Scientist: The target is a pentatricopeptide repeat-containing protein from Lamiales: MPISISITRYSSFLIALKTPDCSLKRLLLFSTCSSVAAENFLTHLQKDESNVEKNLDAVSAKLDSRCITQVLERCAIDKPKLGVRFFIWAALHPTYRHTSYMYEKACKLLDVERNPRVITDVIDEYRAEGFVVSVKMFKVVLNLLRAAKDANLGLWV

The starting minibinder is: MESEKEKKSEMLRVLFKKLLPYFEEIFIKQLEEAKKEGKSSEEEVYKEFEELFEEMKEIFKPN

Predicted structure:
Amino acid sequence: MPISISITRYSSFLIALKTPDCSLKRLLLFSTCSSVAAENFLTHLQKDESNVEKNLDAVSAKLDSRCITQVLERCAIDKPKLGVRFFIWAALHPTYRHTSYMYEKACKLLDVERNPRVITDVIDEYRAEGFVVSVKMFKVVLNLLRAAKDANLGLWV
Amino acid sequence: MESEKEKKSEMLRVLFKKLLPYFEEIFIKQLEEAKKEGKSSEEEVYKEFEELFEEMKEIFKPN
Repeated sequence: MPISISITRYSSFLIALKTPDCSLKRLLLFSTCSSVAAENFLTHLQKDESNVEKNLDAVSAKLDSRCITQVLERCAIDKPKLGVRFFIWAALHPTYRHTSYMYEKACKLLDVERNPRVITDVIDEYRAEGFVVSVKMFKVVLNLLRAAKDANLGLWV
Repeated sequence: MESEKEKKSEMLRVLFKKLLPYFEEIFIKQLEEAKKEGKSSEEEVYKEFEELFEEMKEIFKPN
């Protein structure tokens, strides 16, 4: 298939999506909303590493599993410690709770299985910043490490 | 094969030793706050942290 034909069809597809009451438009809008939320979180994550949680608190975007996955995927490239901090922060949010699937996903995306030191380095960063680690935060850390151990058992067979 | 099992066991031991001081600090802080609220709050803190410690031991138990 020539690339020019694919591009033309893609452009027509986008135009159709701008019409009201299109069910495909609604699916793409859900995807777009999650991507916008993820970019907002990423922008605030990267402003100042000394105020990560405070910067995240300022974001008025909805937390859901798709948004969190996108943030973690981006953090996994070069800043996995920020990904861990984001994941812990999200677990403390009053209206969102991580599922077991999200713990498994975060563990795989941030490579906790092969490099669990990313978790303890985050705890060291909290301590160095004078940030008090709560029981809830510690439980999130343990759940990530449990997911990493369970993944290793599956790979060891 | 045994080298890989030993590396993983050593990593688990290192992680446990690294996390234990944080566990103790959180426990002490929660207990001190509970003392201000009364004895029943202290008992809840002990119960919660006993359960949490059992979870830690299970996670870091060698395979």

All structures and binding changes here come from computation on predicted interfaces, not from measurement.

Does Y22K/I26M in the binder improve its predicted fit to the target?

Colleague: No, predicted binding worsens, so the starting design remains the incumbent. On the binder's first helix, Y22 lies against target I123 and R127 and hydrogen-bonds to D124. Lysine keeps I123 but brings a positive charge near R127, which probably repels it. M26 also loses isoleucine's contacts with target V133 and S134, so either change could be responsible.

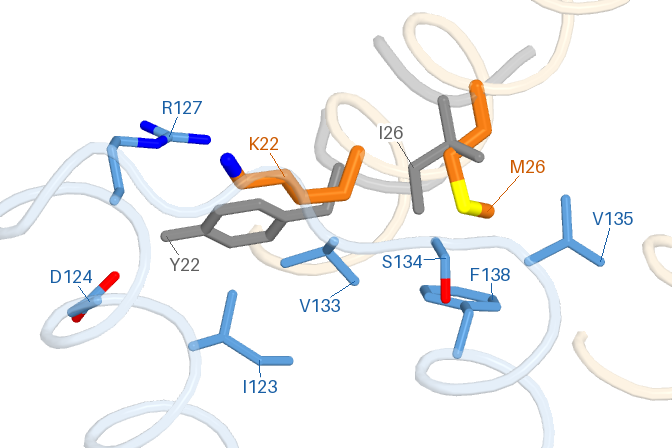
Y22K/I26M near target I123, D124, R127 and V135, with old side chains gray, new ones orange and target residues blue. Only one of the repeated predictions is pictured each time, with dashes for its possible hydrogen bonds; the discussion ignores those that don't recur across predictions.

Scientist: Would I26V/F49Y strengthen the modelled grip?

Colleague: No, it is predicted to weaken it. The shorter valine keeps target V133 and V135 but no longer reaches S134 or F138. On the binder's second helix, F49 rests against target V135, whereas the more polar tyrosine finds no lasting partner. Thinner packing around this patch is the likely cost.

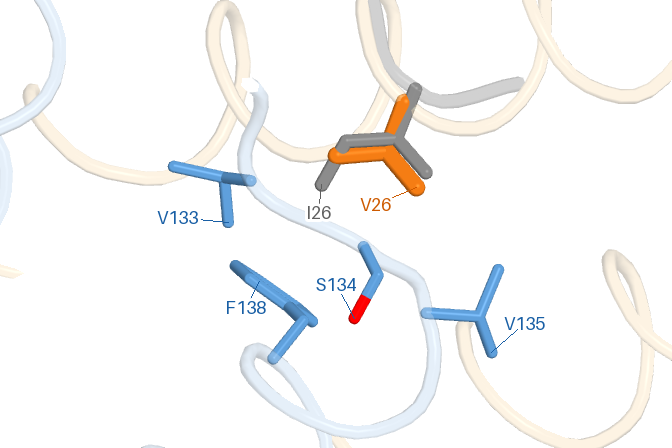
I26V beside target V133, S134, V135 and F138.

Scientist: Is L19V/I59D bad news?

Colleague: Yes, predicted binding suffers badly. V19 keeps target F138 but loses T120. On the second helix, I59 lies against target L142, L145 and R146, and aspartate trades that packing for a salt bridge to R146. The new charge pair apparently cannot repay the lost hydrophobic contact.

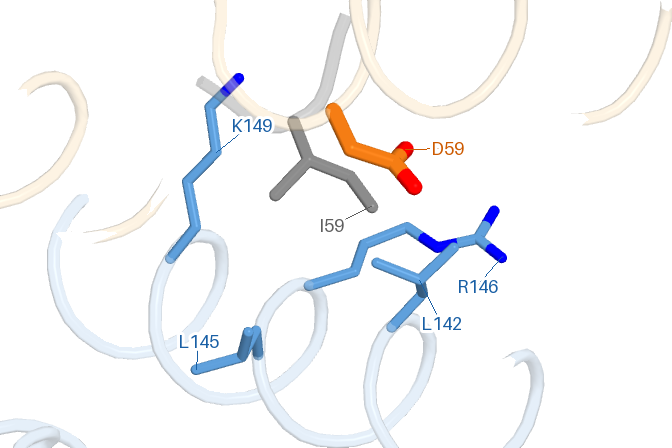
I59D beside target L142, L145, R146 and K149.

Scientist: Does I26P/E58Q reduce the computed hold on the target?

Colleague: Yes, the computed hold is greatly reduced. Of isoleucine's target partners, P26 retains only V135, and binder I59 and F60 both lose target L145. Position 58 keeps its backbone hydrogen bond to target K149. Proline, which tends to disrupt helices, is the likelier cause, though it is not tested alone.

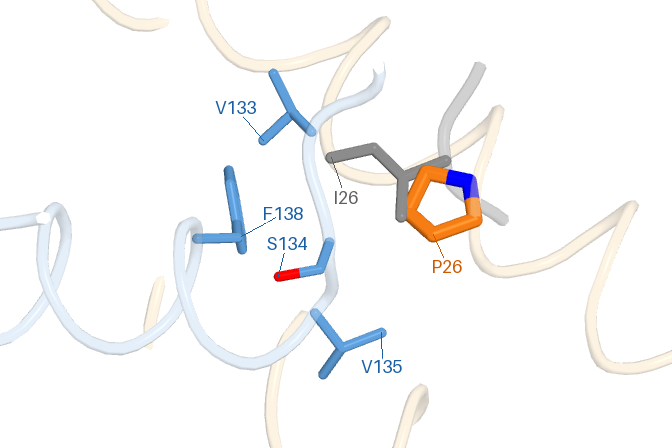
I26P with target V133, S134, V135 and F138.

Scientist: Is the K8V/I59E variant expected to be a poorer binder than the incumbent?

Colleague: Yes, it is predicted to be far poorer. Binder position 8, early in the first helix, switches from target W156 to N152. E59 gains a salt bridge to target K149 but gives up L142 and L145, and binder E55 loses its bridge to target R146. As with aspartate, a carboxylate seems ill suited to a spot facing leucines.

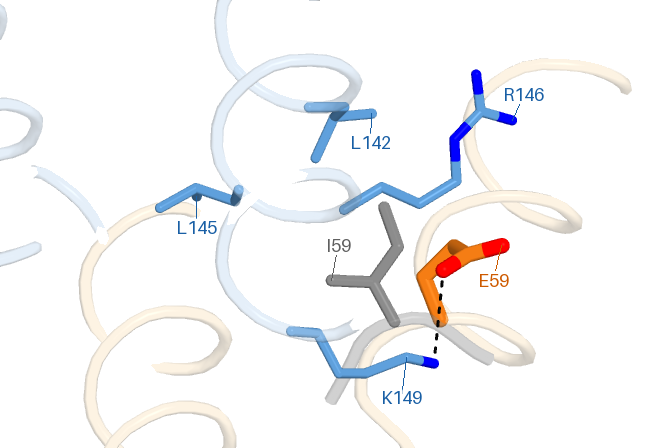
I59E with target L142, L145, R146 and K149.

Scientist: True or false: L19Q/E55K strengthens predicted binding.

Colleague: False; predicted binding gets much weaker. In the incumbent, L19 touches target T120 and F138, and E55 pairs with target R146. The variant cannot be placed reliably on the target, so its contacts are unknown. A polar amide at a hydrophobic site and a lysine near an arginine could both be unfavorable.

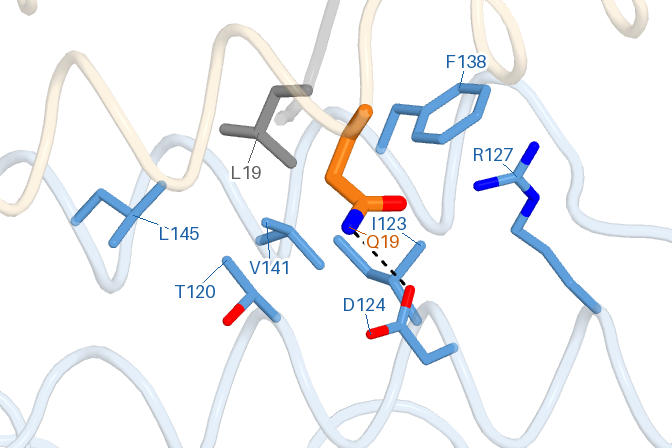
L19Q with target T120, I123, F138, V141 and L145.

Scientist: Does L15F/F23W improve complementarity at the interface?

Colleague: No, modelled binding worsens. Both changes enlarge side chains on the first helix. F15 keeps target P116 and exchanges T120 for L145, while W23 meets target F138 as phenylalanine does. Binder I26 loses target V135, suggesting that the added bulk disturbs nearby packing.

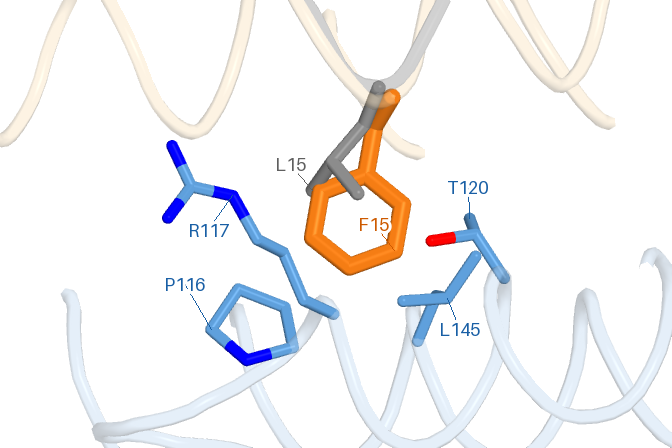
L15F beside target P116, R117, T120 and L145.

Scientist: Would K5R/K8Q tighten the predicted grip?

Colleague: Yes, it strengthens predicted binding, and this variant becomes the incumbent. Neither lysine nor arginine at binder position 5 has a stable target partner. K8 rests on target W156, whereas Q8 only grazes N152. Farther away, binder F60 gains target L142, which might help, but the contacts do not clearly explain the improvement.

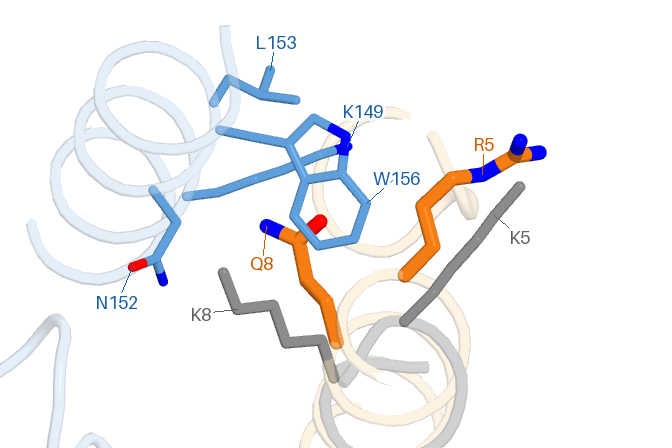
K5R/K8Q with target K149, N152, L153 and W156.

Scientist: Is R5K/F60L bad news for the interface?

Colleague: Yes, computed binding suffers. The restored K5 reaches target W156. At the end of the second helix, F60 sits against target L142 and L145, while leucine merely brushes L145 and K149. The aromatic ring probably fills this space better, although undoing the change at position 5 may also matter.

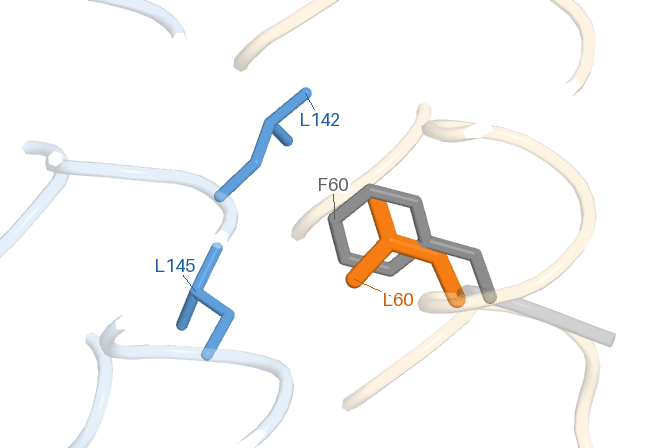
F60L beside target L142 and L145.

Scientist: Does I26Y/Q30V loosen the modelled hold?

Colleague: Yes, the modelled hold is far looser. Y26 extends to target V132 but leaves F138, and V30 loses glutamine's contact with target V135. Binder M56 also comes away from target F138. Tyrosine may be too large to sit where isoleucine does, leaving that target ring less well covered.

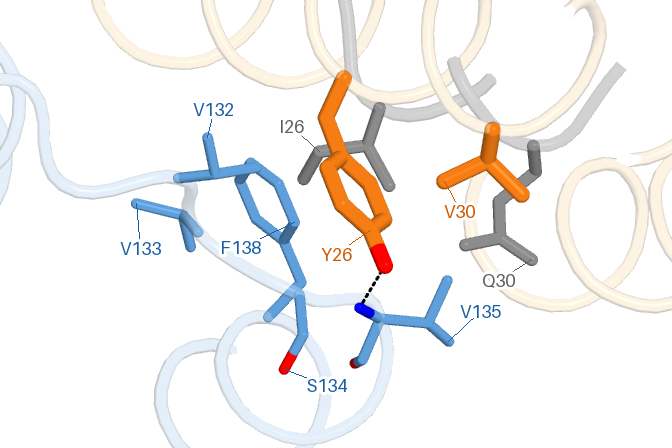
I26Y/Q30V with target V132, V133, S134, V135 and F138.

Scientist: Is Q8L/F60D predicted to bind more poorly than the incumbent?

Colleague: Yes, the prediction is much poorer. L8 makes fuller contact with target N152 than glutamine does. D60, however, abandons target L142 and L145 and only skims K149, while binder E55 loses its salt bridge to target R146. Replacing a hydrophobic ring with a charge beside those leucines is probably the main cost.

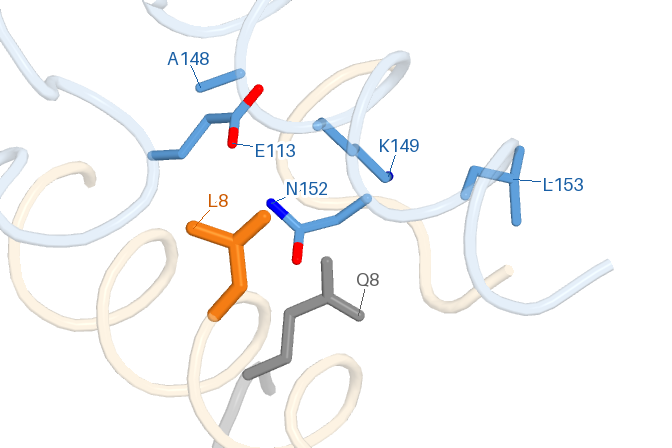
Q8L with target A148, K149, N152 and L153.

Scientist: True or false: M1L/F49N strengthens computed binding.

Colleague: False; computed binding gets weaker. At the binder's tip, M1 has no steady partner, and leucine just grazes target V157. The small, polar N49 loses phenylalanine's contact with target V135, and neighboring binder E48 loses its salt bridge to target K139. As with tyrosine at 49, leaving V135 may contribute.

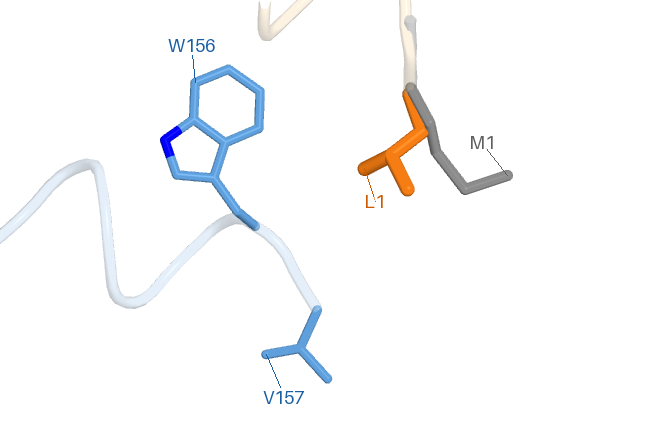
M1L beside target W156 and V157.

Scientist: Does L12N/Y22V improve the fit to the target?

Colleague: Yes, predicted binding improves, and both changes join K5R/K8Q in the incumbent. N12 gives up leucine's faint contact with target K149. V22 loses tyrosine's hydrogen bond to target D124 but keeps I123, R127 and F138 and adds V133, while binder L19 regains target T120. A compact, uncharged side chain may let the helix settle better, though neither change is isolated.

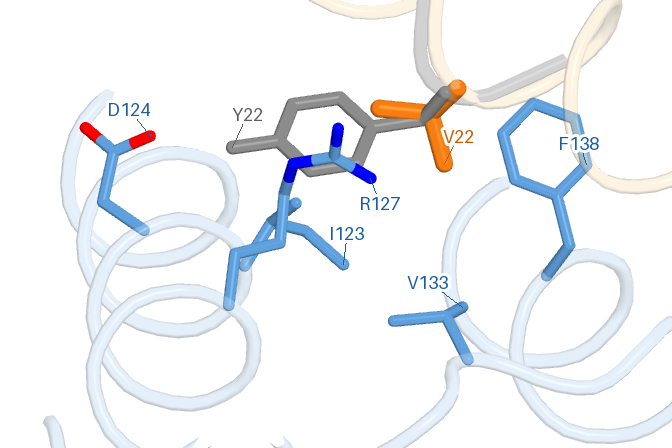
Y22V with target I123, D124, R127, V133 and F138.

Scientist: Would M11I/I26M strengthen the expected grip?

Colleague: No, the expected grip weakens. Binder M11 lies across target P116 and R117, whereas isoleucine hardly reaches P116. M26 keeps isoleucine's target partners this time, but binder L19 loses target T120. The shorter reach at 11 may hurt, as may methionine's greater flexibility at 26.

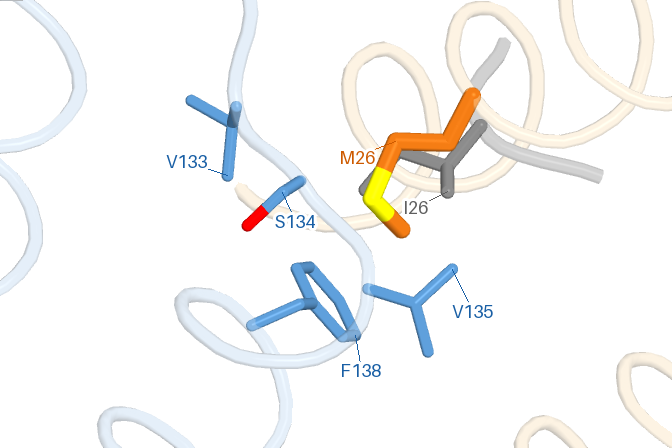
I26M beside target V133, S134, V135 and F138.

Scientist: Is E4V/E55Q bad news?

Colleague: No, the prediction is about neutral, and the incumbent stays. Valine at binder position 4 rests on target W156, as glutamate does. Q55 loses the salt bridge to target R146 and keeps only a glancing contact. That bridge therefore seems dispensable, unless V4 offsets its loss.

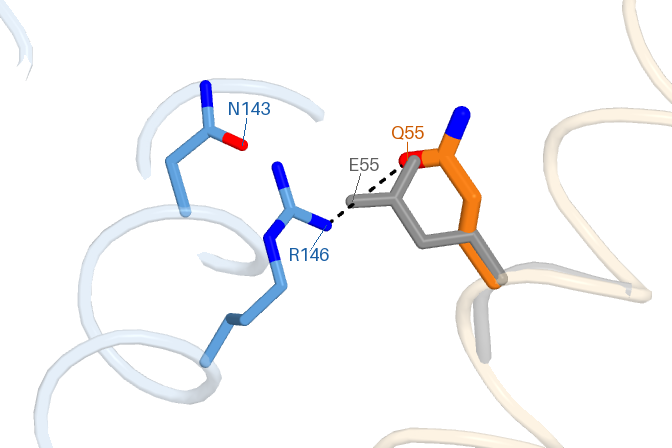
E55Q beside target N143 and R146.

Scientist: Does L52F/E55R reduce the predicted hold?

Colleague: Yes, the predicted hold is reduced. In the middle of the second helix, F52 meets target F138, K139 and L142, as leucine does. R55 replaces the salt bridge to target R146 with a hydrogen bond to N143. Since glutamine seems tolerated at 55, the trouble may be positive charge near target R146, extra bulk at 52, or both.

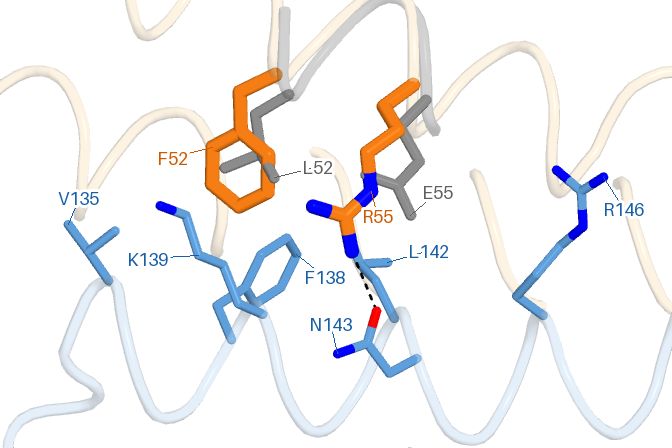
L52F/E55R with target F138, K139, L142, N143 and R146.

Scientist: Is the K29Q/N63Q variant modelled as a poorer binder than the incumbent?

Colleague: No, it is predicted to be roughly equivalent, and it is not carried forward. Lysine and glutamine at binder position 29 both just brush target V132. At the binder's tail, N63 grazes target K149 and L153, and the longer glutamine settles against L153. These peripheral contacts appear to matter little.

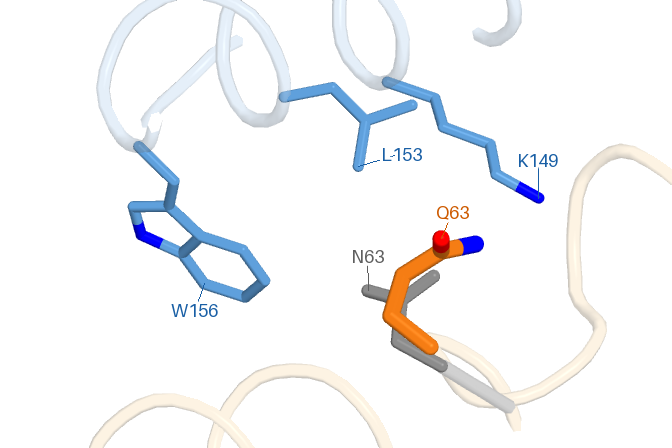
N63Q beside target K149, L153 and W156.

Scientist: True or false: M11F/E48V strengthens modelled binding.

Colleague: False; modelled binding gets far weaker. F11 keeps target P116 but loses R117. V48 cannot form glutamate's salt bridge to target K139 and scarcely reaches V135. Binder L19 and F60 also lose target T120 and L145, respectively, so the cost may be spread along both helices.

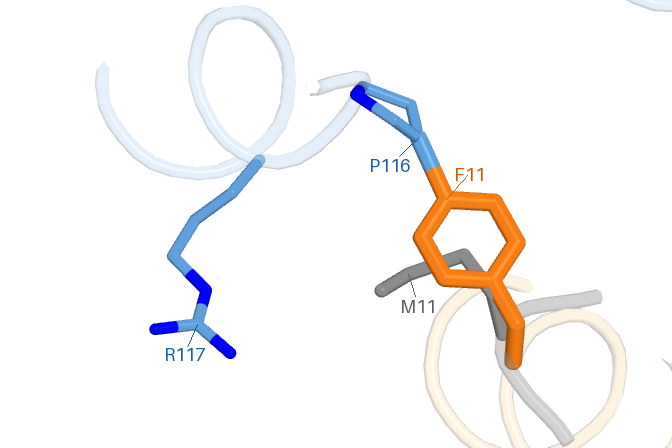
M11F beside target P116 and R117.

Scientist: Which design comes out best overall?

Colleague: The one carrying K5R/K8Q/L12N/Y22V. It is predicted to bind far better than the start, and its interface is modelled with confidence. Its sequence is: MESEREKQSEMNRVLFKKLLPVFEEIFIKQLEEAKKEGKSSEEEVYKEFEELFEEMKEIFKPN

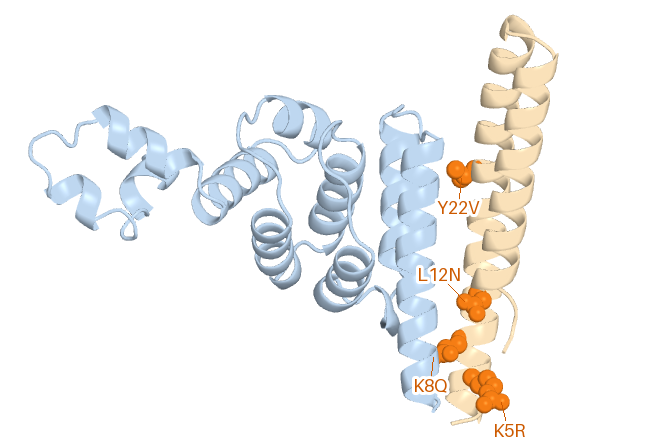
The whole final complex, with the target pale blue, the binder pale orange and the K5R/K8Q/L12N/Y22V side chains as orange spheres.

Scientist: What does this target want from a binder?

Colleague: The predictions favor two helices laying closely fitted hydrophobic side chains over target V135, F138, L142 and L145. Binder L19, V22, F23, I26, L52 and M56 gather around target F138, with compact valine favored at 22 and isoleucine at 26. Binder F49 covers target V135, I59 and F60 meet target L145, and M11 and L15 cover target P116.

Around that core, the favored design pairs opposite charges: binder K18 with target D124, E25 with target R127, E48 with target K139, and E55 with target R146, though neutral glutamine seems acceptable at 55. It also has polar residues at 5, 8 and 12, which make little direct contact.

Because the changes come in pairs, preferences at single positions are inferences. Still, the predictions argue against acidic residues at binder 59 or 60, positive charge at 22 or 55, and more polar side chains at 19 or 49. They also disfavor shrinking 19 or 60, replacing M11 or I26, and adding aromatic bulk at 15, 23 or 52. Where a new salt bridge comes at the price of hydrophobic packing, they favor keeping the packing.